# Antibody variants against a bacteriocin immunity protein

Target, a bacteriocin immunity protein from Ligilactobacillus (residues unprefixed): MEEKITENEIVRESYNFILDSSITDNERKAFINFKNSLGVGTEFSSALLDLSGDLRQIAVKNISKHVGLTPNVSEFYQKIVNYGQIKLNWARGLASYGMLF

Starting antibody Fv (heavy chain H: and light chain L:, each numbered sequentially): VH: EVQLVQSGAEVKKPGSSVKVSCKASGGSSSLIFISWVRQAPGQGLEWMGVILIQVGVTNYAQKFQGRVTITADESTSTAYMELSSLRSEDTAVYYCARHKGPEESDLSLAYWGQGTLVTVSS VL: NFMLTQPHSVSESPGKTVTISCTRSSGSFGSYGVQWYQQRPGSAPTTVIYDNSKRPSGVPDRFSGSIDSSSNSASLTISGLKTEDEADYYCQSHGSDGVTMVFGGGTKLTVL

Modelled complex:
Amino acid sequence: MEEKITENEIVRESYNFILDSSITDNERKAFINFKNSLGVGTEFSSALLDLSGDLRQIAVKNISKHVGLTPNVSEFYQKIVNYGQIKLNWARGLASYGMLF
Amino acid sequence: EVQLVQSGAEVKKPGSSVKVSCKASGGSSSLIFISWVRQAPGQGLEWMGVILIQVGVTNYAQKFQGRVTITADESTSTAYMELSSLRSEDTAVYYCARHKGPEESDLSLAYWGQGTLVTVSS
Amino acid sequence: NFMLTQPHSVSESPGKTVTISCTRSSGSFGSYGVQWYQQRPGSAPTTVIYDNSKRPSGVPDRFSGSIDSSSNSASLTISGLKTEDEADYYCQSHGSDGVTMVFGGGTKLTVL
Repeated sequence: MEEKITENEIVRESYNFILDSSITDNERKAFINFKNSLGVGTEFSSALLDLSGDLRQIAVKNISKHVGLTPNVSEFYQKIVNYGQIKLNWARGLASYGMLF
Repeated sequence: EVQLVQSGAEVKKPGSSVKVSCKASGGSSSLIFISWVRQAPGQGLEWMGVILIQVGVTNYAQKFQGRVTITADESTSTAYMELSSLRSEDTAVYYCARHKGPEESDLSLAYWGQGTLVTVSS
Repeated sequence: NFMLTQPHSVSESPGKTVTISCTRSSGSFGSYGVQWYQQRPGSAPTTVIYDNSKRPSGVPDRFSGSIDSSSNSASLTISGLKTEDEADYYCQSHGSDGVTMVFGGGTKLTVL
């Protein structure tokens, strides 16, 4: 029950954001691009990095206007950054052990 | 001006399927969100699902998951709702409705079709 | 996964004020908002309140909406009742996915 966000949940939540009439057009475009990337066979981790980069760019552009990401998108962004950070820390751990062999 | 025009009334037998169309026209938004809402005689409104016509992504109410399929033809700005395995309790008026979009800060179903009566009887 | 509960019917005399309640079973109206629709017999619904308390263009200011966070309820208030206000009224809100819509069971308003 208390599982960290999974790949399937990331995809499902992203598709729901496309349908969410309360998010901005720039936010929706980022999710549509993510959907399209997966549809043409882009590797999940690469598509996810592009999505998180797009959302970061939107957040940075909107800071000067005091708007930021829509609250639900901001919450989701934190989840996918944490997902990516966990995978990065795991890769760093493997590289450290690789030096021992 | 926004208009939603639906296909005509249908009479169906139990166990069959029905497909209702909804043609959208007008409005300033390039994106068209269409929800389907039904109302049995003397009963309340019941949301069935939504589609973004230009993208084809859908979300369905849990009650109808597995029986409802919402599709779209972007070239004609038309949404379709298909309900399968019909039962007598599916007798209702089926509405399509359109959102104003996020730039209007209005999350209501602002524009409604005329409704399509679907009667399920033996 | 939530429900919106409304009274089945309310009635009041012309010129008076009526309030129709809507209670949300889980999650807050402050997070998900409430919309109100009027439906006259034989017609599609029309929006009378959106985003808790806002009126679409053309809706008289005698229609007002509010939410009460402590009871997790919303209210549609119609003052100066007219016979033309006789209709069914539905509250509607969104689920936590930001997309799912749920309607209340509806309230029949009778103007006596």

Every outcome here is computed from a predicted structure, and neither structures nor outcomes are measured.

## 1. Positions H:51 and L:99

This variant swaps I to M at position H:51 and V to T at position L:99. H:I51 grazes L19, while L:V99 packs against N16, L19 and D20. Is it expected to keep, gain or lose binding?

Result: It is predicted to lose much of its binding, so the start remains the working design. No reliable pose emerges. Threonine may be too polar beside L19, but either swap could be responsible.

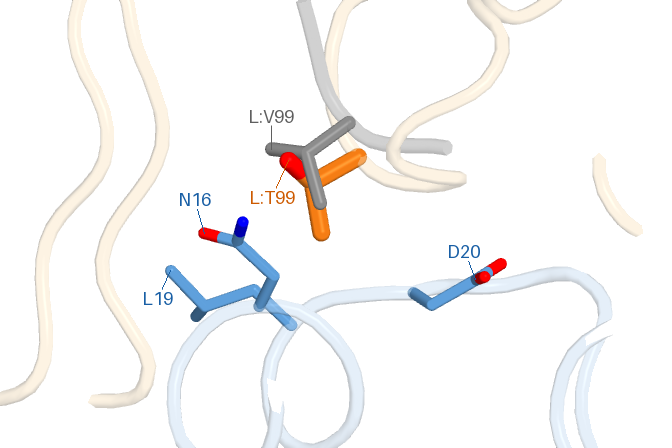
V to T at position L:99, with the old side chain gray, the new one orange and target residues N16, L19 and D20 blue. Throughout, dashed lines are the polar contacts of just the one model drawn; the text follows the consensus of the predictions, so the two can differ.

## 2. Positions H:58 and L:96

H:T58 brushes L19, and L:S96 has no steady target contact. How do T to P at position H:58 and S to Y at position L:96 rate for binding?

Result: Very harmful, according to the prediction. The antibody cannot be placed with confidence. Proline may distort the backbone, or tyrosine may need more room than is available.

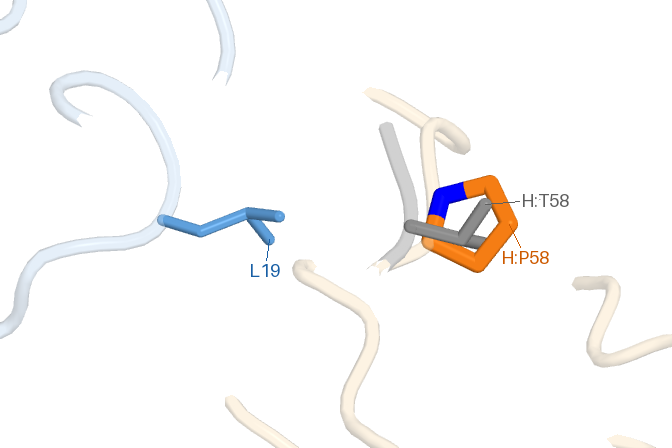
T to P at position H:58 near target L19, overlaid on the earlier design's pose.

## 3. Position H:52

H:L52 lightly touches I18, L19 and R28. How does L to V at position H:52 alter the interaction?

Result: The predicted interaction is greatly diminished, and no dependable pose remains. Despite its sparse contacts, leucine may fill a space or support the loop in a way the shorter valine cannot.

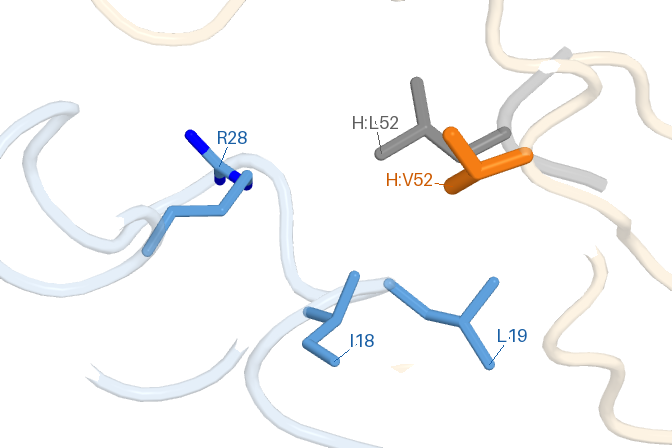
L to V at position H:52, with target I18, L19 and R28.

## 4. Position H:107

H:L107 rests against S21 and S22. Should L to R at position H:107 keep, gain or lose binding?

Result: A large gain is predicted, and this becomes the working design. H:R107 only skims D20, S21 and S22, so contacts alone do not explain the gain. A positive, polar side chain may suit this acidic, serine-bearing loop better than leucine does.

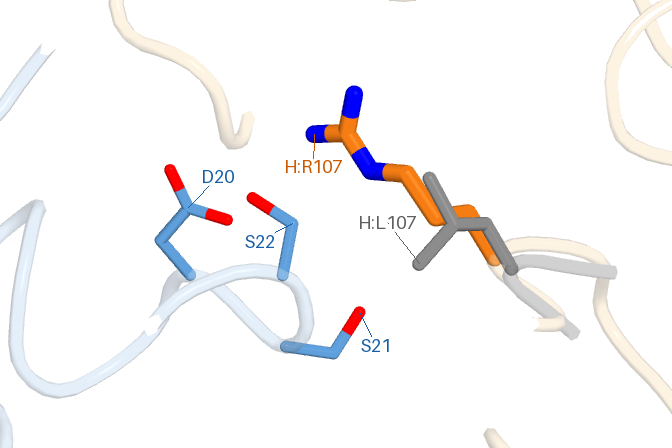
L to R at position H:107, with target D20, S21 and S22.

## 5. Positions H:31 and L:99

H:L31 just reaches R28, and L:V99 sits against N16, L19 and D20. How do L to Y at position H:31 and V to I at position L:99 rate?

Result: Harmful to predicted binding. H:Y31 packs against D25, R28 and I32, but L:I99 keeps only N16 and L19. H:V57 also loses Y15, and H:N59 loses its hydrogen bond to N16. The added bulk may shift the antibody, though neither swap can be singled out.

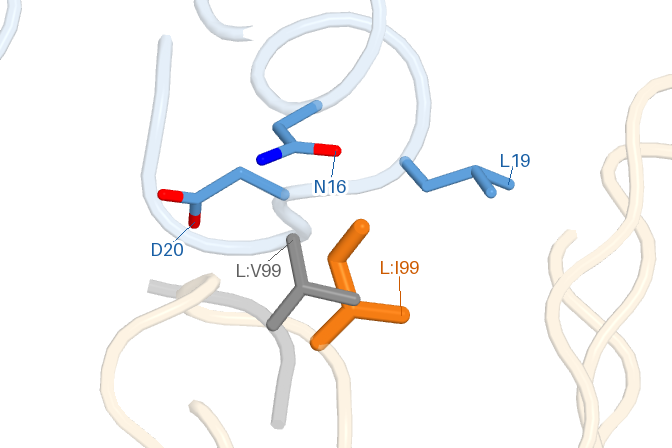
V to I at position L:99, with target N16, L19 and D20.

## 6. Position H:55

H:V55 lies against I32 and K35 on a target helix. What does V to M at position H:55 do to the interaction?

Result: The modelled interaction is sharply diminished. With no trustworthy pose, there are no contacts to explain why. Methionine may add length without offering a polar partner to K35.

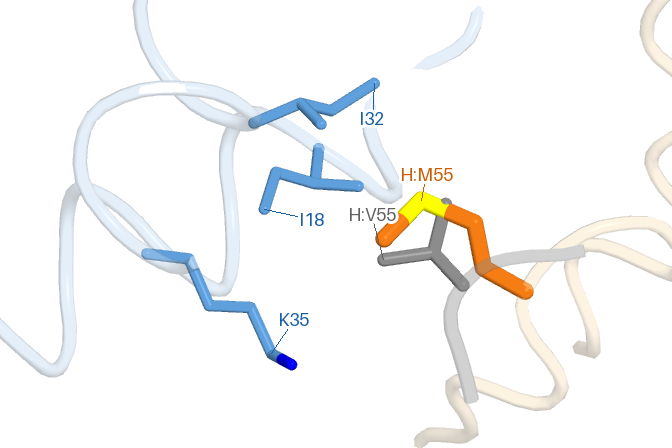
V to M at position H:55, with target I18, I32 and K35.

## 7. Position H:31

H:L31 makes only glancing contact with R28. Is L to Q at position H:31 likely to keep, gain or lose binding?

Result: It is expected to lose binding. H:Q31 forms a hydrogen bond to R28, which leaves the loss unexplained. In general, a new hydrogen bond may add little when it merely replaces bonds to water.

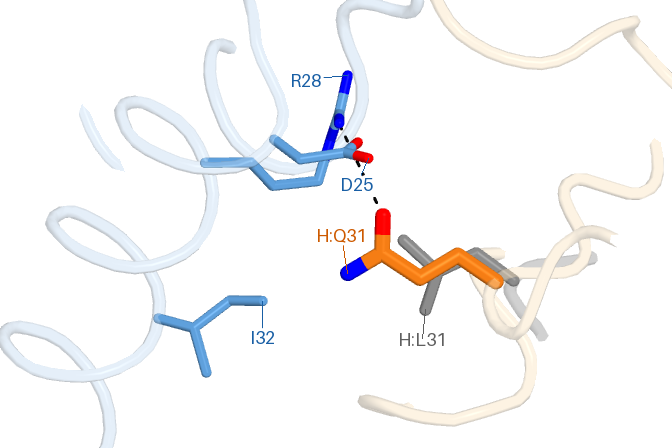
L to Q at position H:31, with target D25, R28 and I32.

## 8. Positions H:99 and L:98

H:H99 grazes S21, and L:G98 grazes D20. How do H to R at position H:99 and G to N at position L:98 rate?

Result: Beneficial to predicted binding, and both join the working design. L:N98 packs against D20 and S22 and hydrogen bonds to S21 and S22, including a backbone-to-backbone bond with S21. H:R99 and H:R107 settle against S21, and H:V55 gains I18. A closer fit to the target loop plausibly outweighs placing H:R99 near the like-charged R28, though the credit belongs to the pair.

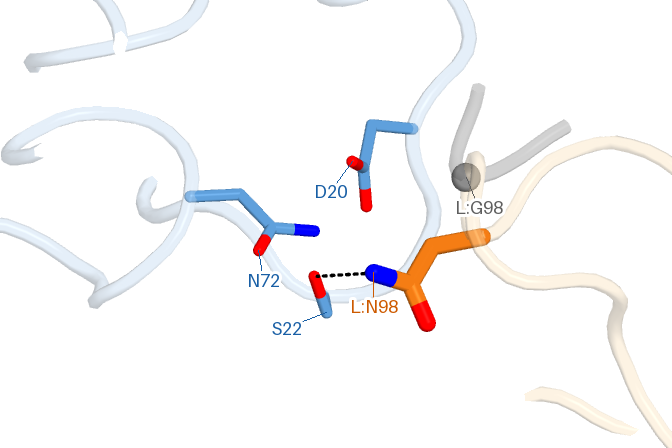
G to N at position L:98, with target D20, S22 and N72.

## 9. Positions H:102 and L:98

H:P102 brushes D25 and R28, while L:N98 grips the D20 to S22 loop. How do P to R at position H:102 and N to T at position L:98 alter the interaction?

Result: The computed interaction is greatly diminished. H:R102 makes a backbone hydrogen bond with D25. L:T98 bonds to D20 and S21 but loses asparagine's packing and its S22 bond. Despite gains elsewhere, H:V50, H:V55 and H:V57 lose L19, I18 and Y15 respectively. The new bonds probably cannot repay that lost packing.

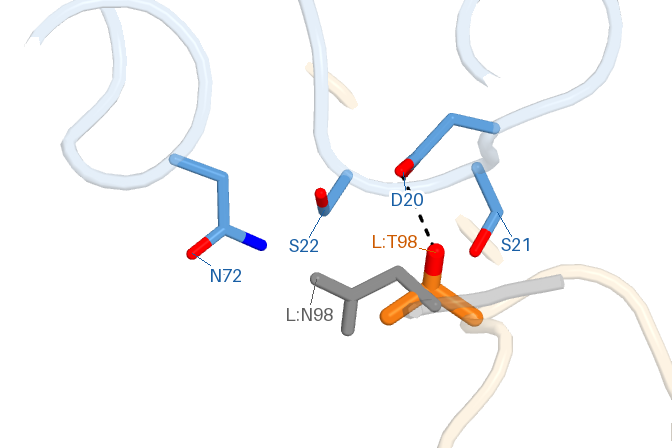
N to T at position L:98, with target D20, S21, S22 and N72.

## 10. Positions H:57 and L:98

H:V57 nestles among Y15, I18, L19 and K35, and L:N98 holds D20, S21 and S22. With V to W at position H:57 and N to S at position L:98, is binding kept, gained or lost?

Result: A large loss is predicted, with no reliable pose. Tryptophan may overfill valine's space, and serine may be too short to replace asparagine.

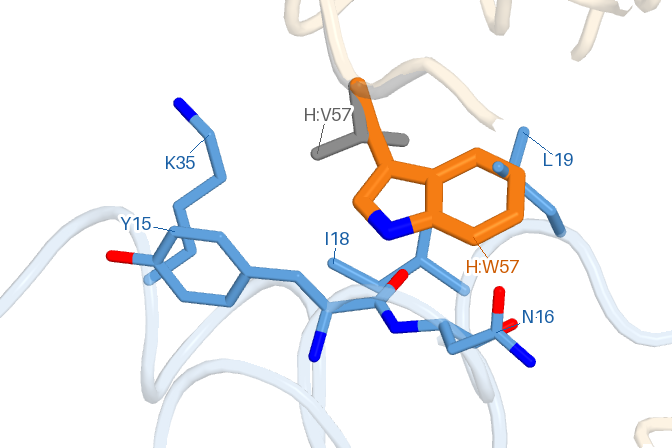
V to W at position H:57, overlaid on the earlier design's pose, with target Y15, N16, I18, L19 and K35.

## 11. Position L:99

L:V99 now packs against L19 and D20. How does V to W at position L:99 rate?

Result: Very harmful to modelled binding. L:W99 retains only L19. H:V55 loses I18, H:V57 loses Y15 and H:N59 loses its N16 bond, while H:L31 gains D25, K29 and I32. This suggests that the large ring tips the antibody toward the helix carrying those last three residues.

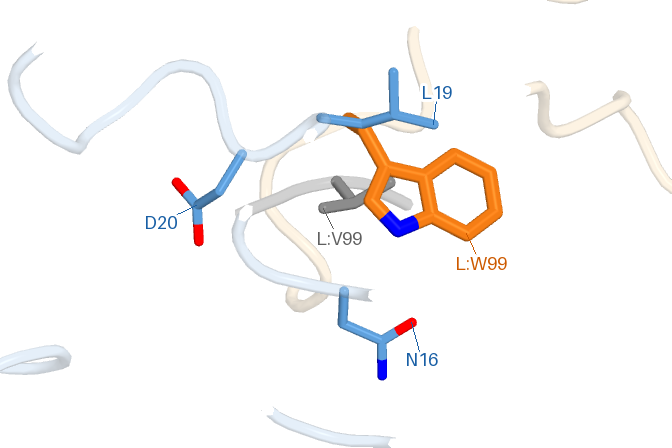
V to W at position L:99, with target N16, L19 and D20.

## 12. Positions H:31 and L:97

H:L31 skims R28, and L:D97 skims N16 and D20. How do L to Y at position H:31 and D to Y at position L:97 affect the interaction?

Result: The predicted interaction is about unaltered, and neither swap is kept. H:Y31 packs against D25, R28 and I32, L:Y97 against E13 and N16, and H:P102 against D25. However, H:V55 loses I18, H:V57 loses Y15 and H:N59 loses its N16 bond. Gains and losses appear to cancel.

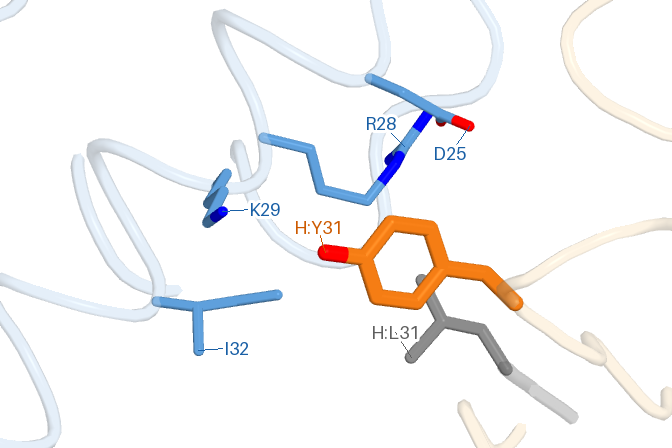
L to Y at position H:31, with target D25, R28, K29 and I32.

## 13. Positions H:33 and L:98

H:F33 lies against L19 and R28, while L:N98 engages D20, S21 and S22. Should F to M at position H:33 with N to D at position L:98 keep, gain or lose binding?

Result: A severe loss is expected, and no convincing pose is found. Methionine lacks the flat ring that spans L19 and R28, and aspartate may repel D20. Either could account for the loss.

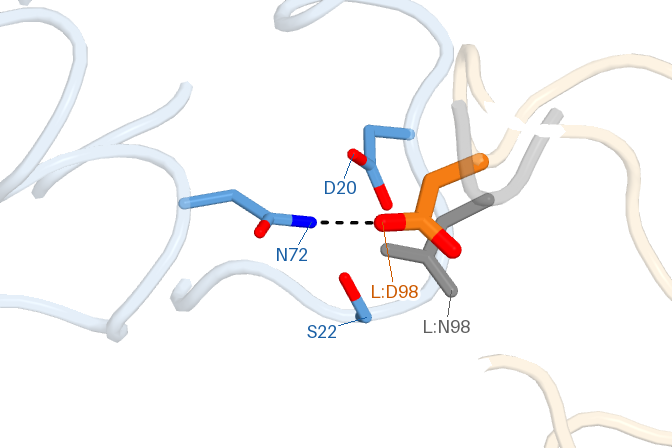
N to D at position L:98, with target D20, S22 and N72.

## 14. Positions H:55 and L:94

H:V55 packs against I18, I32 and K35, with a backbone hydrogen bond to K35. L:H94 scarcely reaches S21. How do V to E at position H:55 and H to Y at position L:94 rate?

Result: Beneficial, by prediction, and both enter the working design. H:E55 still packs against I32 and K35, adding a salt bridge to K35 and a hydrogen bond to N36. L:Y94 rests on S21. Charge pairing and fuller loop contact may both help, but their shares are unknown.

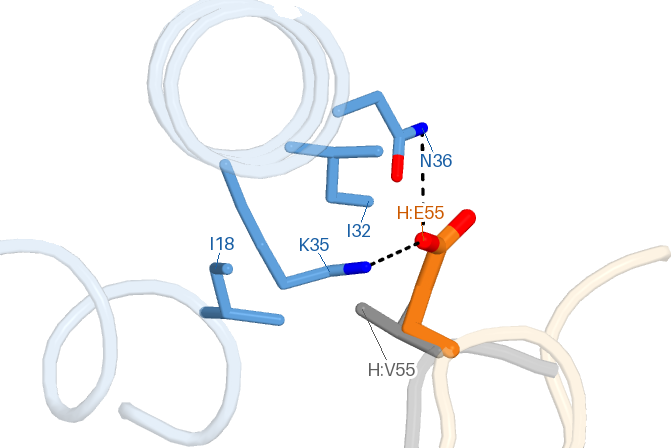
V to E at position H:55, with target I18, I32, K35 and N36.

## 15. Positions H:99 and L:99

H:R99 packs against S21 near the like-charged R28, and L:V99 contacts L19 and D20. How do R to H at position H:99 and V to Q at position L:99 alter the interaction?

Result: The predicted interaction is diminished. H:H99 makes no lasting contact, while L:Q99 keeps L19 and bonds to the N16 backbone. H:V57 loses Y15 and K35, H:N59 loses its N16 bond, and H:L31 gains D25, R28 and K29. Any relief of charge repulsion seems outweighed by a shifted fit.

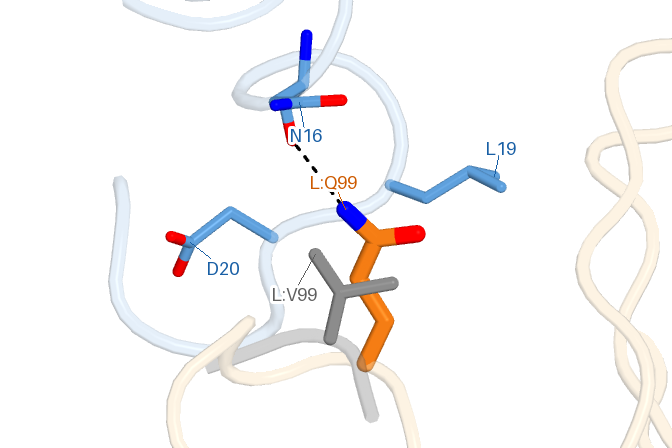
V to Q at position L:99, with target N16, L19 and D20.

## 16. Position H:52

H:L52 lightly contacts I18, L19 and I32. Is L to R at position H:52 expected to keep, gain or lose binding?

Result: A large loss is predicted. H:R52 brushes the same residues plus R28, but the H:E55 salt bridge to K35 disappears, as does the packing of H:R107 and L:Y94 against S21. Since valine also fares badly here, the site probably favors leucine's particular size and nonpolar shape.

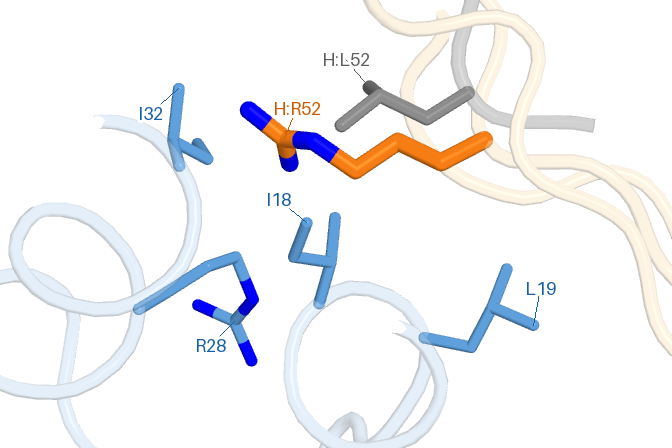
L to R at position H:52, with target I18, L19, R28 and I32.

## The final design and what the predictions favor

Variant 14 is the best overall, with far better predicted binding than the start: VH: EVQLVQSGAEVKKPGSSVKVSCKASGGSSSLIFISWVRQAPGQGLEWMGVILIQEGVTNYAQKFQGRVTITADESTSTAYMELSSLRSEDTAVYYCARRKGPEESDRSLAYWGQGTLVTVSS VL: NFMLTQPHSVSESPGKTVTISCTRSSGSFGSYGVQWYQQRPGSAPTTVIYDNSKRPSGVPDRFSGSIDSSSNSASLTISGLKTEDEADYYCQSYGSDNVTMVFGGGTKLTVL

It carries H:E55, H:R99, H:R107, L:Y94 and L:N98, and its interface is modelled with confidence.

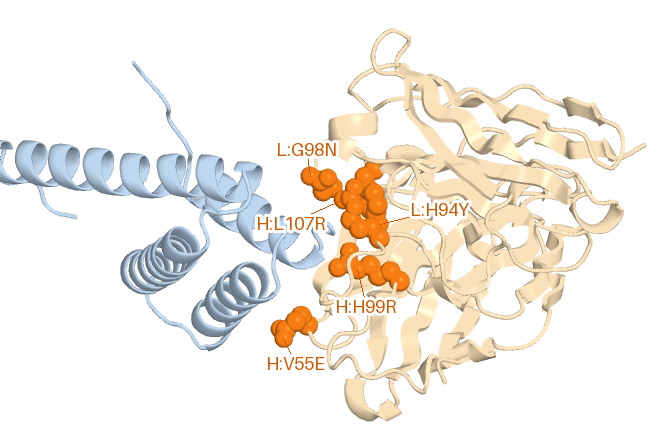
The final complex, with the target pale blue, the binder pale orange and side chains that differ from the start as orange spheres.

Around target L19, the predictions favor closely fitted nonpolar side chains: aromatic H:F33, compact H:V57 and L:V99, and leucine at H:52. Beside them, H:N59 supplies a hydrogen bond to N16.

Along the target's D20 to S22 loop, they favor polar partners. Arginine at H:107 gives the clearest single gain, while L:N98, H:R99 and L:Y94 each arrive in a favorable pair. Near target K35 and N36, the charge pairing of glutamate at H:55 looks suitable, also on paired evidence.

The predictions argue against valine or arginine at H:52, methionine at H:55, glutamine at H:31 and tryptophan at L:99. Every variant replacing L:V99 or L:N98 fares worse, although most carry a second swap. Extra contacts from H:31 never accompany an improvement, so preserving the fit around L19 appears to matter more than widening the interface there.